Side-chain replacements in a minibinder against a Sphingobacterium XRE family regulator

A tyrosine stands at one end of a long helical stripe of isoleucines and leucines in this target, a DNA-binding XRE family transcriptional regulator from Sphingobacterium. The starting design, an 80-residue minibinder, laid two helices along that stripe. Every structure here was predicted, and every effect came from comparing modelled interfaces rather than from measurement.

Target sequence: MSTGTILRSLRDEHRWSQEFVANELNISQPSYCSLEQDKTKLSIERATKLAELYDVPIAIFSQDKESIINYNLGRKSRTIINSNIIKESLSLKEENLYEEIIEDKNNQIQHLKSEIAELRKNINFLQKQLEKALN

Starting binder: SRRELLRQIREVSRESARLKPILGRLRERSQRLIDEVEAPGGEVDPDAIDRLIADADAAERAVDRLAEKYADLRRRVRAQ

Modelled complex:
């Protein structure tokens, strides 16, 4: 997913015109249009201003998969940055969450088994005392 | 599906949360019986011991079923 596609998706999500965003960057609308078309490179200065405008991590403009995943999860699923890269990154993040949940459940089950083992030790003692009393 | 997988994970959570206090109460019962046996002039109550054993057997079977559900769930998560 290109930087220009990310810029267009963010602008469409906020329902802003190219002219509005261009004004926020203090550039002309044609200059901003060139950024969305990937004809010009997004400078660090402009990326910083856009990160503030959209309230997103600046890394999203370098196509950082983790920043894109965090934005989608934090901004509901309305974000138009739903590309194959975003879907792939979201799927990997969700699988990691499942693995953490599964490991936590395994630990809980092992704790229950440990409690059963301690209960059995107490029962064994009581059974021995019962046998002594009957004899 | 992922929704079904989450539902099953939640089911295992609910069953684990239900069994935890049950095992805690059984442990407390077992300790009270031990304390009674070890007290001066202490007596052994065979009916209380038999009831504890039956309840412990039932609780252990429930934990074993839960562990089997978890193992099945884990295999399905890894297969996807």
């Amino acid at each position: 997913m290109s930087t220009g596609t990310i810029l267009r998706s963010l602008r469409d999500e906020h329902r802003w015109s190219q002219e509005f965003v261009a004004n926020e960057l203090n550039i002309s609308q044609p200059s901003y249009c060139s950024l969305e078309q990937d004809k010009t490179k997004l400078s660090i200065e402009r990326a910083t201003k856009l990160a503030e405008l959209y309230d997103v991590p600046i890394a999203i403009f370098s196509q950082d998969k983790e920043s894109i995943i965090n934005y989608n999860l934090g901004r509901k699923s309305r974000t138009i940055i739903n590309s194959n890269i975003i879907k792939e990154s979201l799927s990997l993040k969700e699988e990691n969450l499942y693995e953490e949940i599964i490991e936590d459940k395994n630990n809980q089950i092992q704790h229950l088994k440990s409690e059963i083992a301690e209960l059995r030790k107490n029962i064994n003692f009581l059974q021995k005392q019962l046998e002594k009393a009957l004899n | 599906s992922r929704r079904e997988l989450l539902r099953q994970i939640r089911e295992v959570s609910r069953e684990s949360a239900r069994l935890k206090p049950i095992l805690g109460r059984l442990r407390e019962r077992s300790q009270r019986l031990i304390d009674e046996v070890e007290a001066p002039g202490g007596e052994v109550d065979p009916d209380a011991i038999d009831r504890l054993i039956a309840d412990a057997d039932a609780a252990e079977r429930a934990v074993d079923r839960l562990a089997e559900k978890y193992a099945d769930l884990r295999r399905r998560v890894r297969a996807q």

The first trial, I34Y with A56F, came out behind the start in the prediction. Binder Ala56 had touched only target Leu119, and phenylalanine added Ile116, Arg120 and Ile123. Binder Tyr34, however, kept target Phe125 while giving up Asn122 and Leu126. That loss may have outweighed the gain, or the new ring at 56 may have crowded the helices.

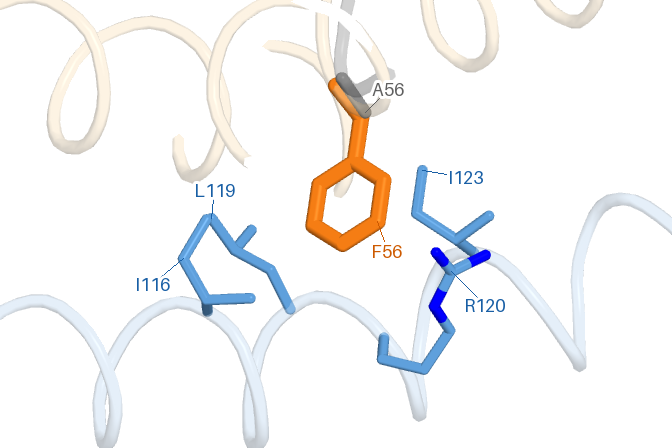
A56F beside target Ile116, Leu119, Arg120 and Ile123, with the old side chain gray, the new one orange and target residues blue. The close-ups each come from a single predicted structure, whose polar contacts are dashed; the discussion ignores those that don't recur across predictions.

With L23H and P46Y, predicted affinity was far lower than for the start. Binder His23 hydrogen-bonded to target Glu115 but put a polar ring against Leu112 and Ile116, probably a poor trade for leucine. Binder Tyr46 reached target Ala133 as well as Leu130, while nearby binder Val44 lost target Gln129.

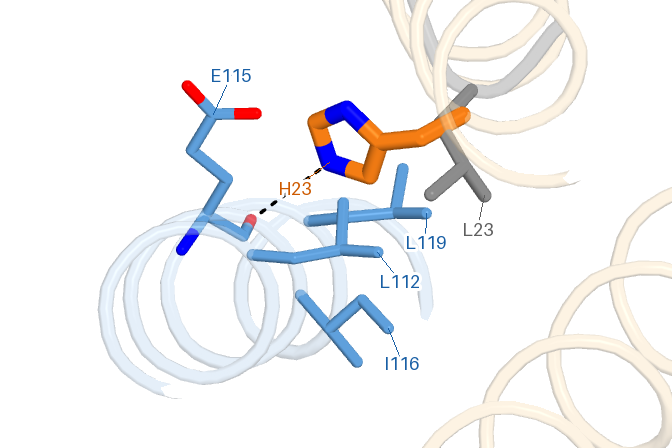
L23H among target Leu112, Glu115, Ile116 and Leu119.

S13T and V44P ranked higher, and this design became the current lead. Binder Thr13 kept serine's hydrogen bond to target Lys105 and added packing against it. In the binder's loop, Pro44 met the same target residues as valine had, Gln129, Leu130 and Ala133. Threonine's extra methyl group or a stiffer loop could explain the gain.

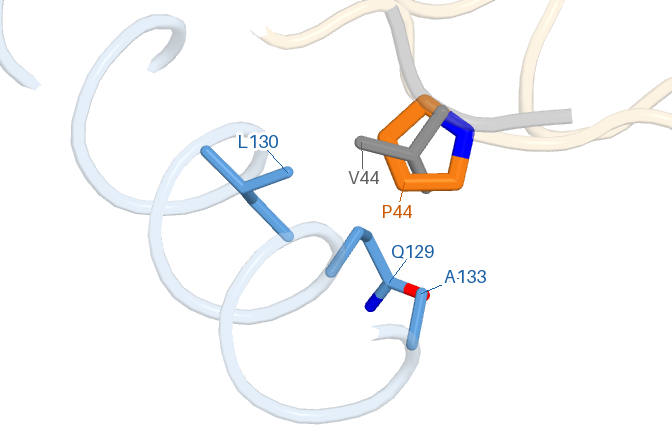
V44P beside target Gln129, Leu130 and Ala133.

The replacements P46W, I49M and I53Y sent computed binding far down. Binder Trp46 still lay on target Leu130, and binder Tyr53 on target Ile123 and Gln127, so the larger rings found no new partners. Binder Met49 held target Leu126 but lost Leu130. The added bulk may have disturbed how this end of the binder sat.

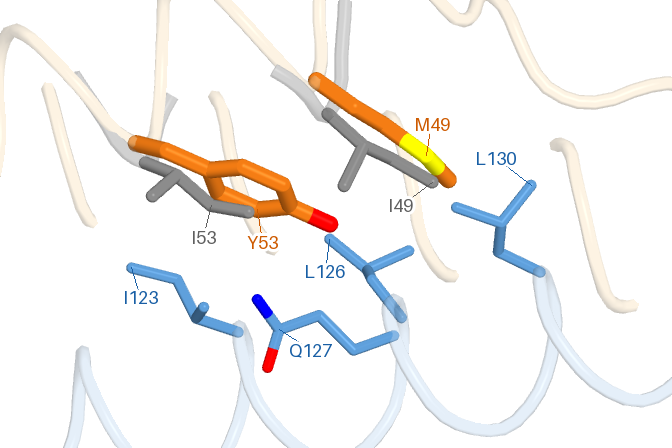
I53Y and I49M with target Ile123, Leu126, Gln127 and Leu130.

L5G with R78N left predicted affinity essentially unchanged and was not kept. Binder position 5 only grazed target Tyr98 with either residue. Removing binder Arg78 broke a salt bridge to target Glu99, but binder Arg74 took it over, which may have offset the loss.

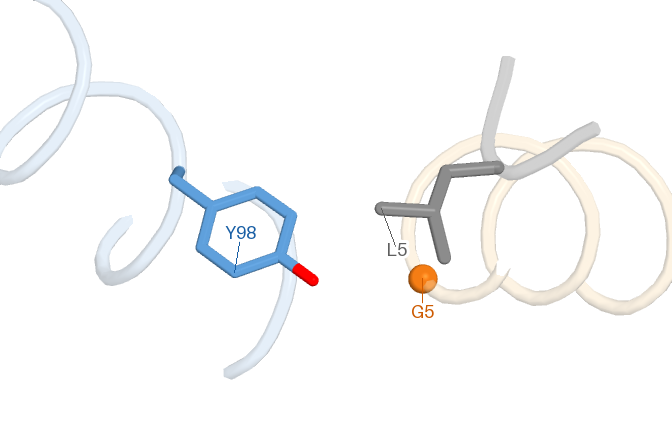
L5G next to target Tyr98.

Combining L19M and I49L made a poorer predicted binder. Binder Met19 stayed on target Leu112, while Leu49 exchanged target Leu130 for Gln127. Farther away, binder Tyr70 lost its hydrogen bond to the backbone of target Ile102. Both replacements preserved hydrophobicity, so side-chain shape probably mattered.

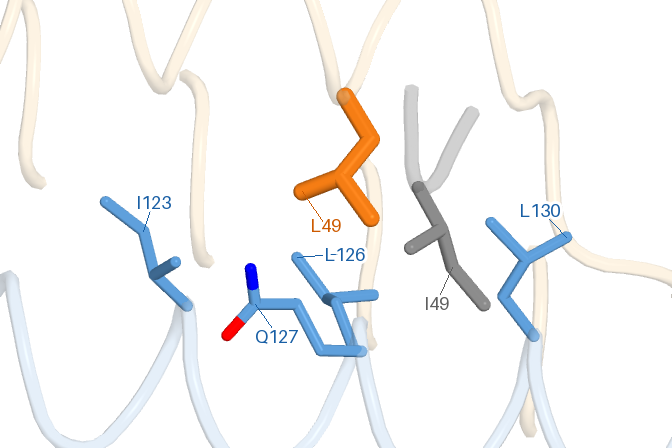
I49L with target Ile123, Leu126, Gln127 and Leu130.

L26I, E38Y and L52W together ranked far lower. In the current lead, binder Leu26, Glu38 and Leu52 rested on target Leu119, Phe125 and Ile123 respectively. The variant could not be placed reliably on the target, so there were no trustworthy new contacts to explain the drop.

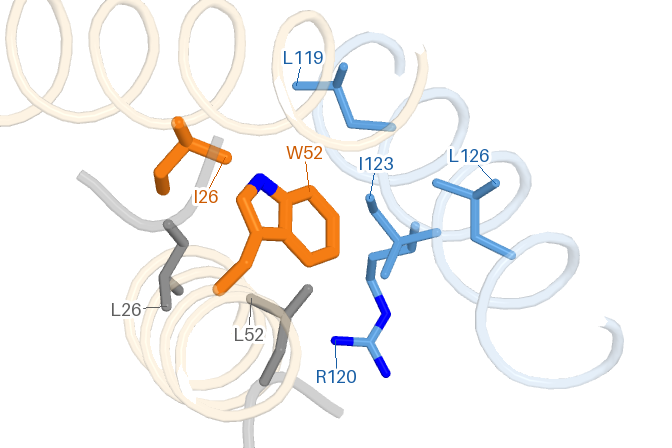
L52W and L26I with target Leu119, Arg120, Ile123 and Leu126.

Next came I49M, L52T and L73R, and computed binding went down. Binder Met49 added target Gln129, but Thr52 scarcely reached target Ile123, and Arg73 lost leucine's contact with target Ile102. Putting polar residues opposite those isoleucines plausibly cost hydrophobic burial.

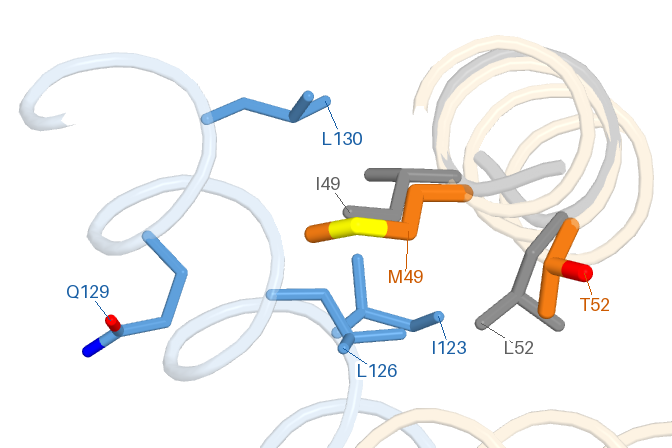
I49M and L52T with target Ile123, Leu126, Gln129 and Leu130.

E38Y paired with Q80L came out far behind in the prediction. Binder Tyr38 lay against target Phe125 as glutamate had, and the binder's last residue remained marginal, brushing target Glu95 instead of Tyr98. The salt bridge to target Glu99 and the hydrogen bond to the Ile102 backbone disappeared, but the contacts at the replaced positions did not explain so large a fall.

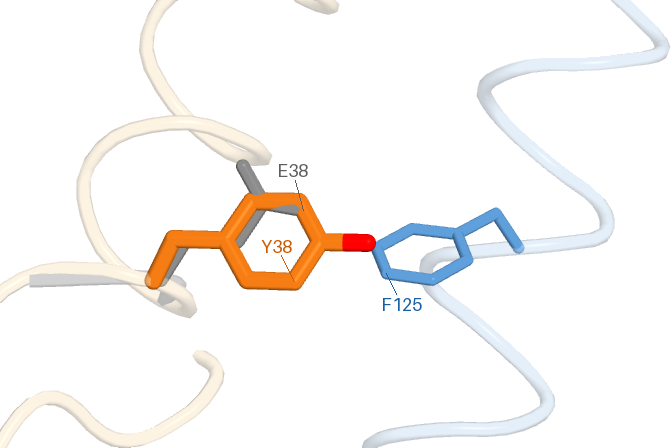
E38Y beside target Phe125.

The trial of R2Q and L33F gave a much poorer predicted binder. Binder Arg2 had formed a salt bridge with target Glu94, and binder Leu33 had sat against target Leu126. No dependable arrangement of the new complex emerged, leaving lost charge and excess bulk as guesses.

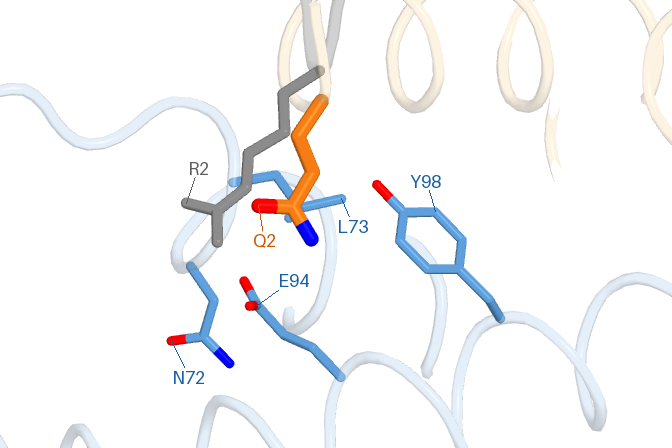
R2Q laid onto the earlier design's pose, with target Asn72, Leu73, Glu94 and Tyr98.

For R74F with Q80L, predicted affinity was lower. Binder Phe74 met target Ile102 as arginine had, and binder Leu80 settled on target Tyr98. Binder Tyr70 again lost its hydrogen bond to the target backbone, which the added hydrophobic surface may not have repaid, although the same loss had been tolerated in the fifth trial.

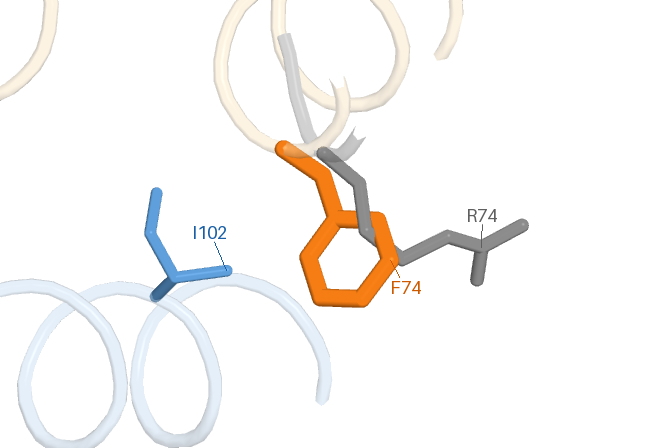
R74F beside target Ile102.

L6H, S16I and I53V came out ahead in the prediction and were carried into the current lead. Binder Leu6 had lacked a steady partner, whereas His6 nestled against target Thr48, Glu52 and Tyr98, hydrogen-bonding to Tyr98 and the Thr48 backbone. Binder Ile16 traded serine's hydrogen bond to target Gln108 for packing across Lys105, Gln108, Ile109 and Leu112. Binder Val53 kept target Ile123 and released Gln127.

Binder Arg10 and Arg14 also gained salt bridges to target Glu52 and Glu45 respectively. Engaging this second target helix and filling the space at binder position 16 both seemed likely contributors, though no replacement was tested alone.

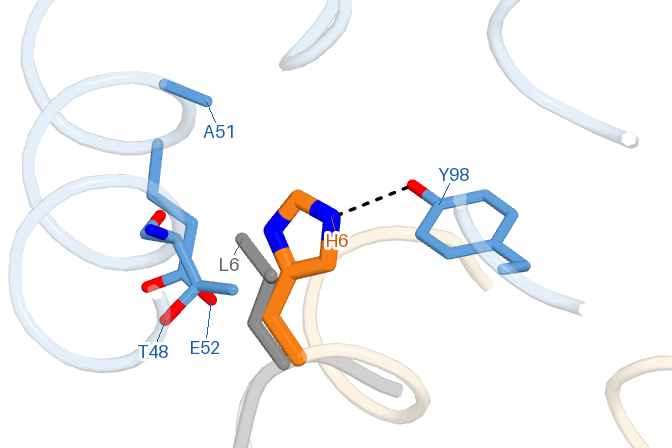
L6H among target Thr48, Ala51, Glu52 and Tyr98.

I9F and R27K ranked lower than the current lead. Binder Phe9 added target Ile102 to Tyr98 and Ile101, and binder Lys27 bridged to target Glu118 as well as Glu115. Yet binder Arg10 and Arg14 both lost their contacts with target Glu45, suggesting that local gains came at the second helix's expense.

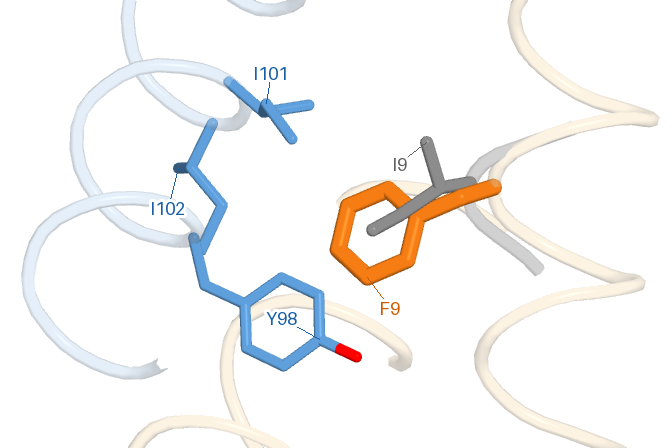
I9F with target Tyr98, Ile101 and Ile102.

After R10M, L66F and Y70F, computed binding went down. Binder Met10 lost arginine's hold on target Glu45 and Glu52, and binder His6 lost much of its own hold nearby. Binder Phe66 stayed on target Ile109, while Phe70 preserved tyrosine's packing but had no hydroxyl for the backbone of target Ile102. The missing polar interactions were a likely cause.

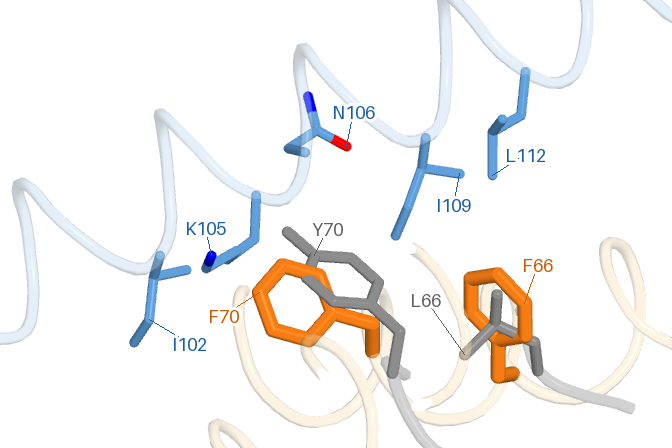
Y70F and L66F with target Ile102, Lys105, Asn106, Ile109 and Leu112.

L26I, V37A and P46K finished about level in the prediction and were not adopted. Binder Ile26 and Lys46 kept the contacts with target Leu119 and Leu130 respectively. Binder Ala37 let go of target Gln129 and only skimmed Leu126, so valine's contact there may have contributed little.

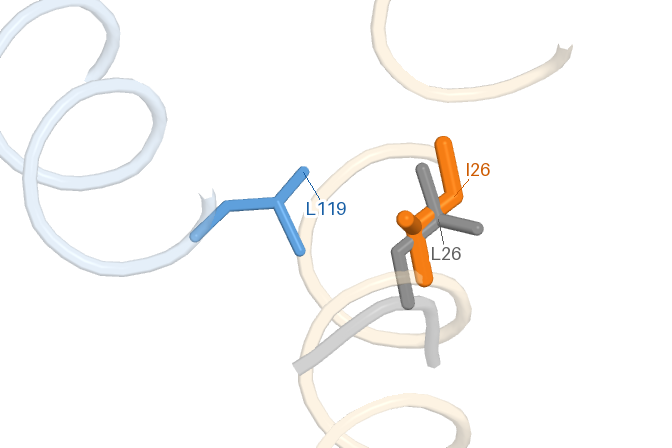
L26I beside target Leu119.

With L5I, L19Y and R27K, the design ranked about the same, and the current lead stayed. Binder Ile5 remained on target Tyr98, and Tyr19, like leucine, hardly reached target Leu112. Binder Lys27 again added a salt bridge to target Glu118, with no net benefit. Its tolerance here pointed toward I9F as the likelier liability in their earlier pairing.

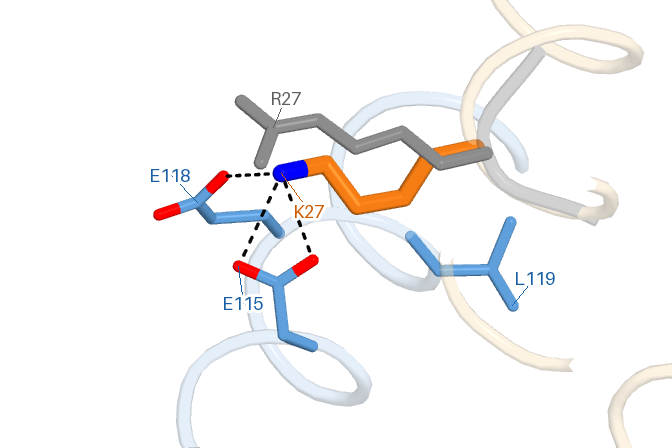
R27K with target Glu115, Glu118 and Leu119.

The best design overall came from the twelfth trial and carried L6H, S13T, S16I, V44P and I53V. It ranked far higher than the start, and its interface was predicted with confidence.

Final binder: SRRELHRQIREVTREIARLKPILGRLRERSQRLIDEVEAPGGEPDPDAIDRLVADADAAERAVDRLAEKYADLRRRVRAQ

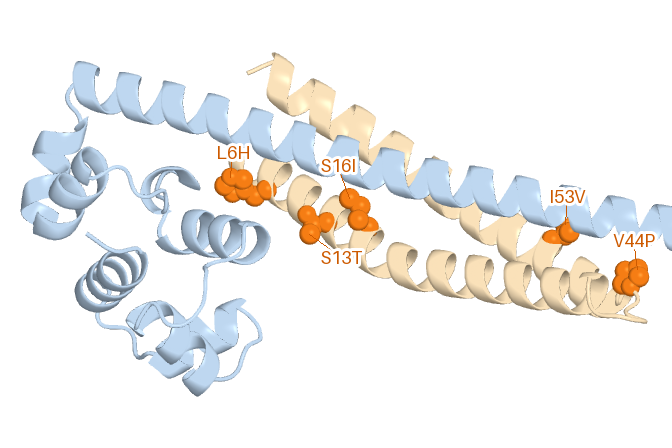
The whole final complex, with the target pale blue, the binder pale orange and side chains that differ from the start as orange spheres.

Taken together, the predictions favored mostly aliphatic side chains along the target's stripe from Tyr98 to Leu130. Binder Ile9, Ile16, Leu23, Leu26, Leu33 and Ile34 supplied these from one helix, and Ile49, Leu52, Val53, Val63, Leu66 and Leu73 from the other, with Pro44 in the turn. Polar groups suited places with a definite partner. Binder His6, Arg10 and Arg14 engaged the target's Glu45, Thr48 and Glu52 patch, the hydroxyl-bearing Thr13 and Tyr70 bonded to target Lys105 and the Ile102 backbone, and binder Asp57 and Glu60 paired with target Arg120.

The predictions disfavored designs that put new bulky aromatics along the stripe, placed polar residues at binder positions 23, 52 or 73, replaced binder Ile49, or loosened the hold on the second target helix. Binder positions 5 and 37 appeared more forgiving. Because replacements always came in groups, these preferences are inferences, but a close fit across both target helices appeared to serve predicted binding better than extra bulk.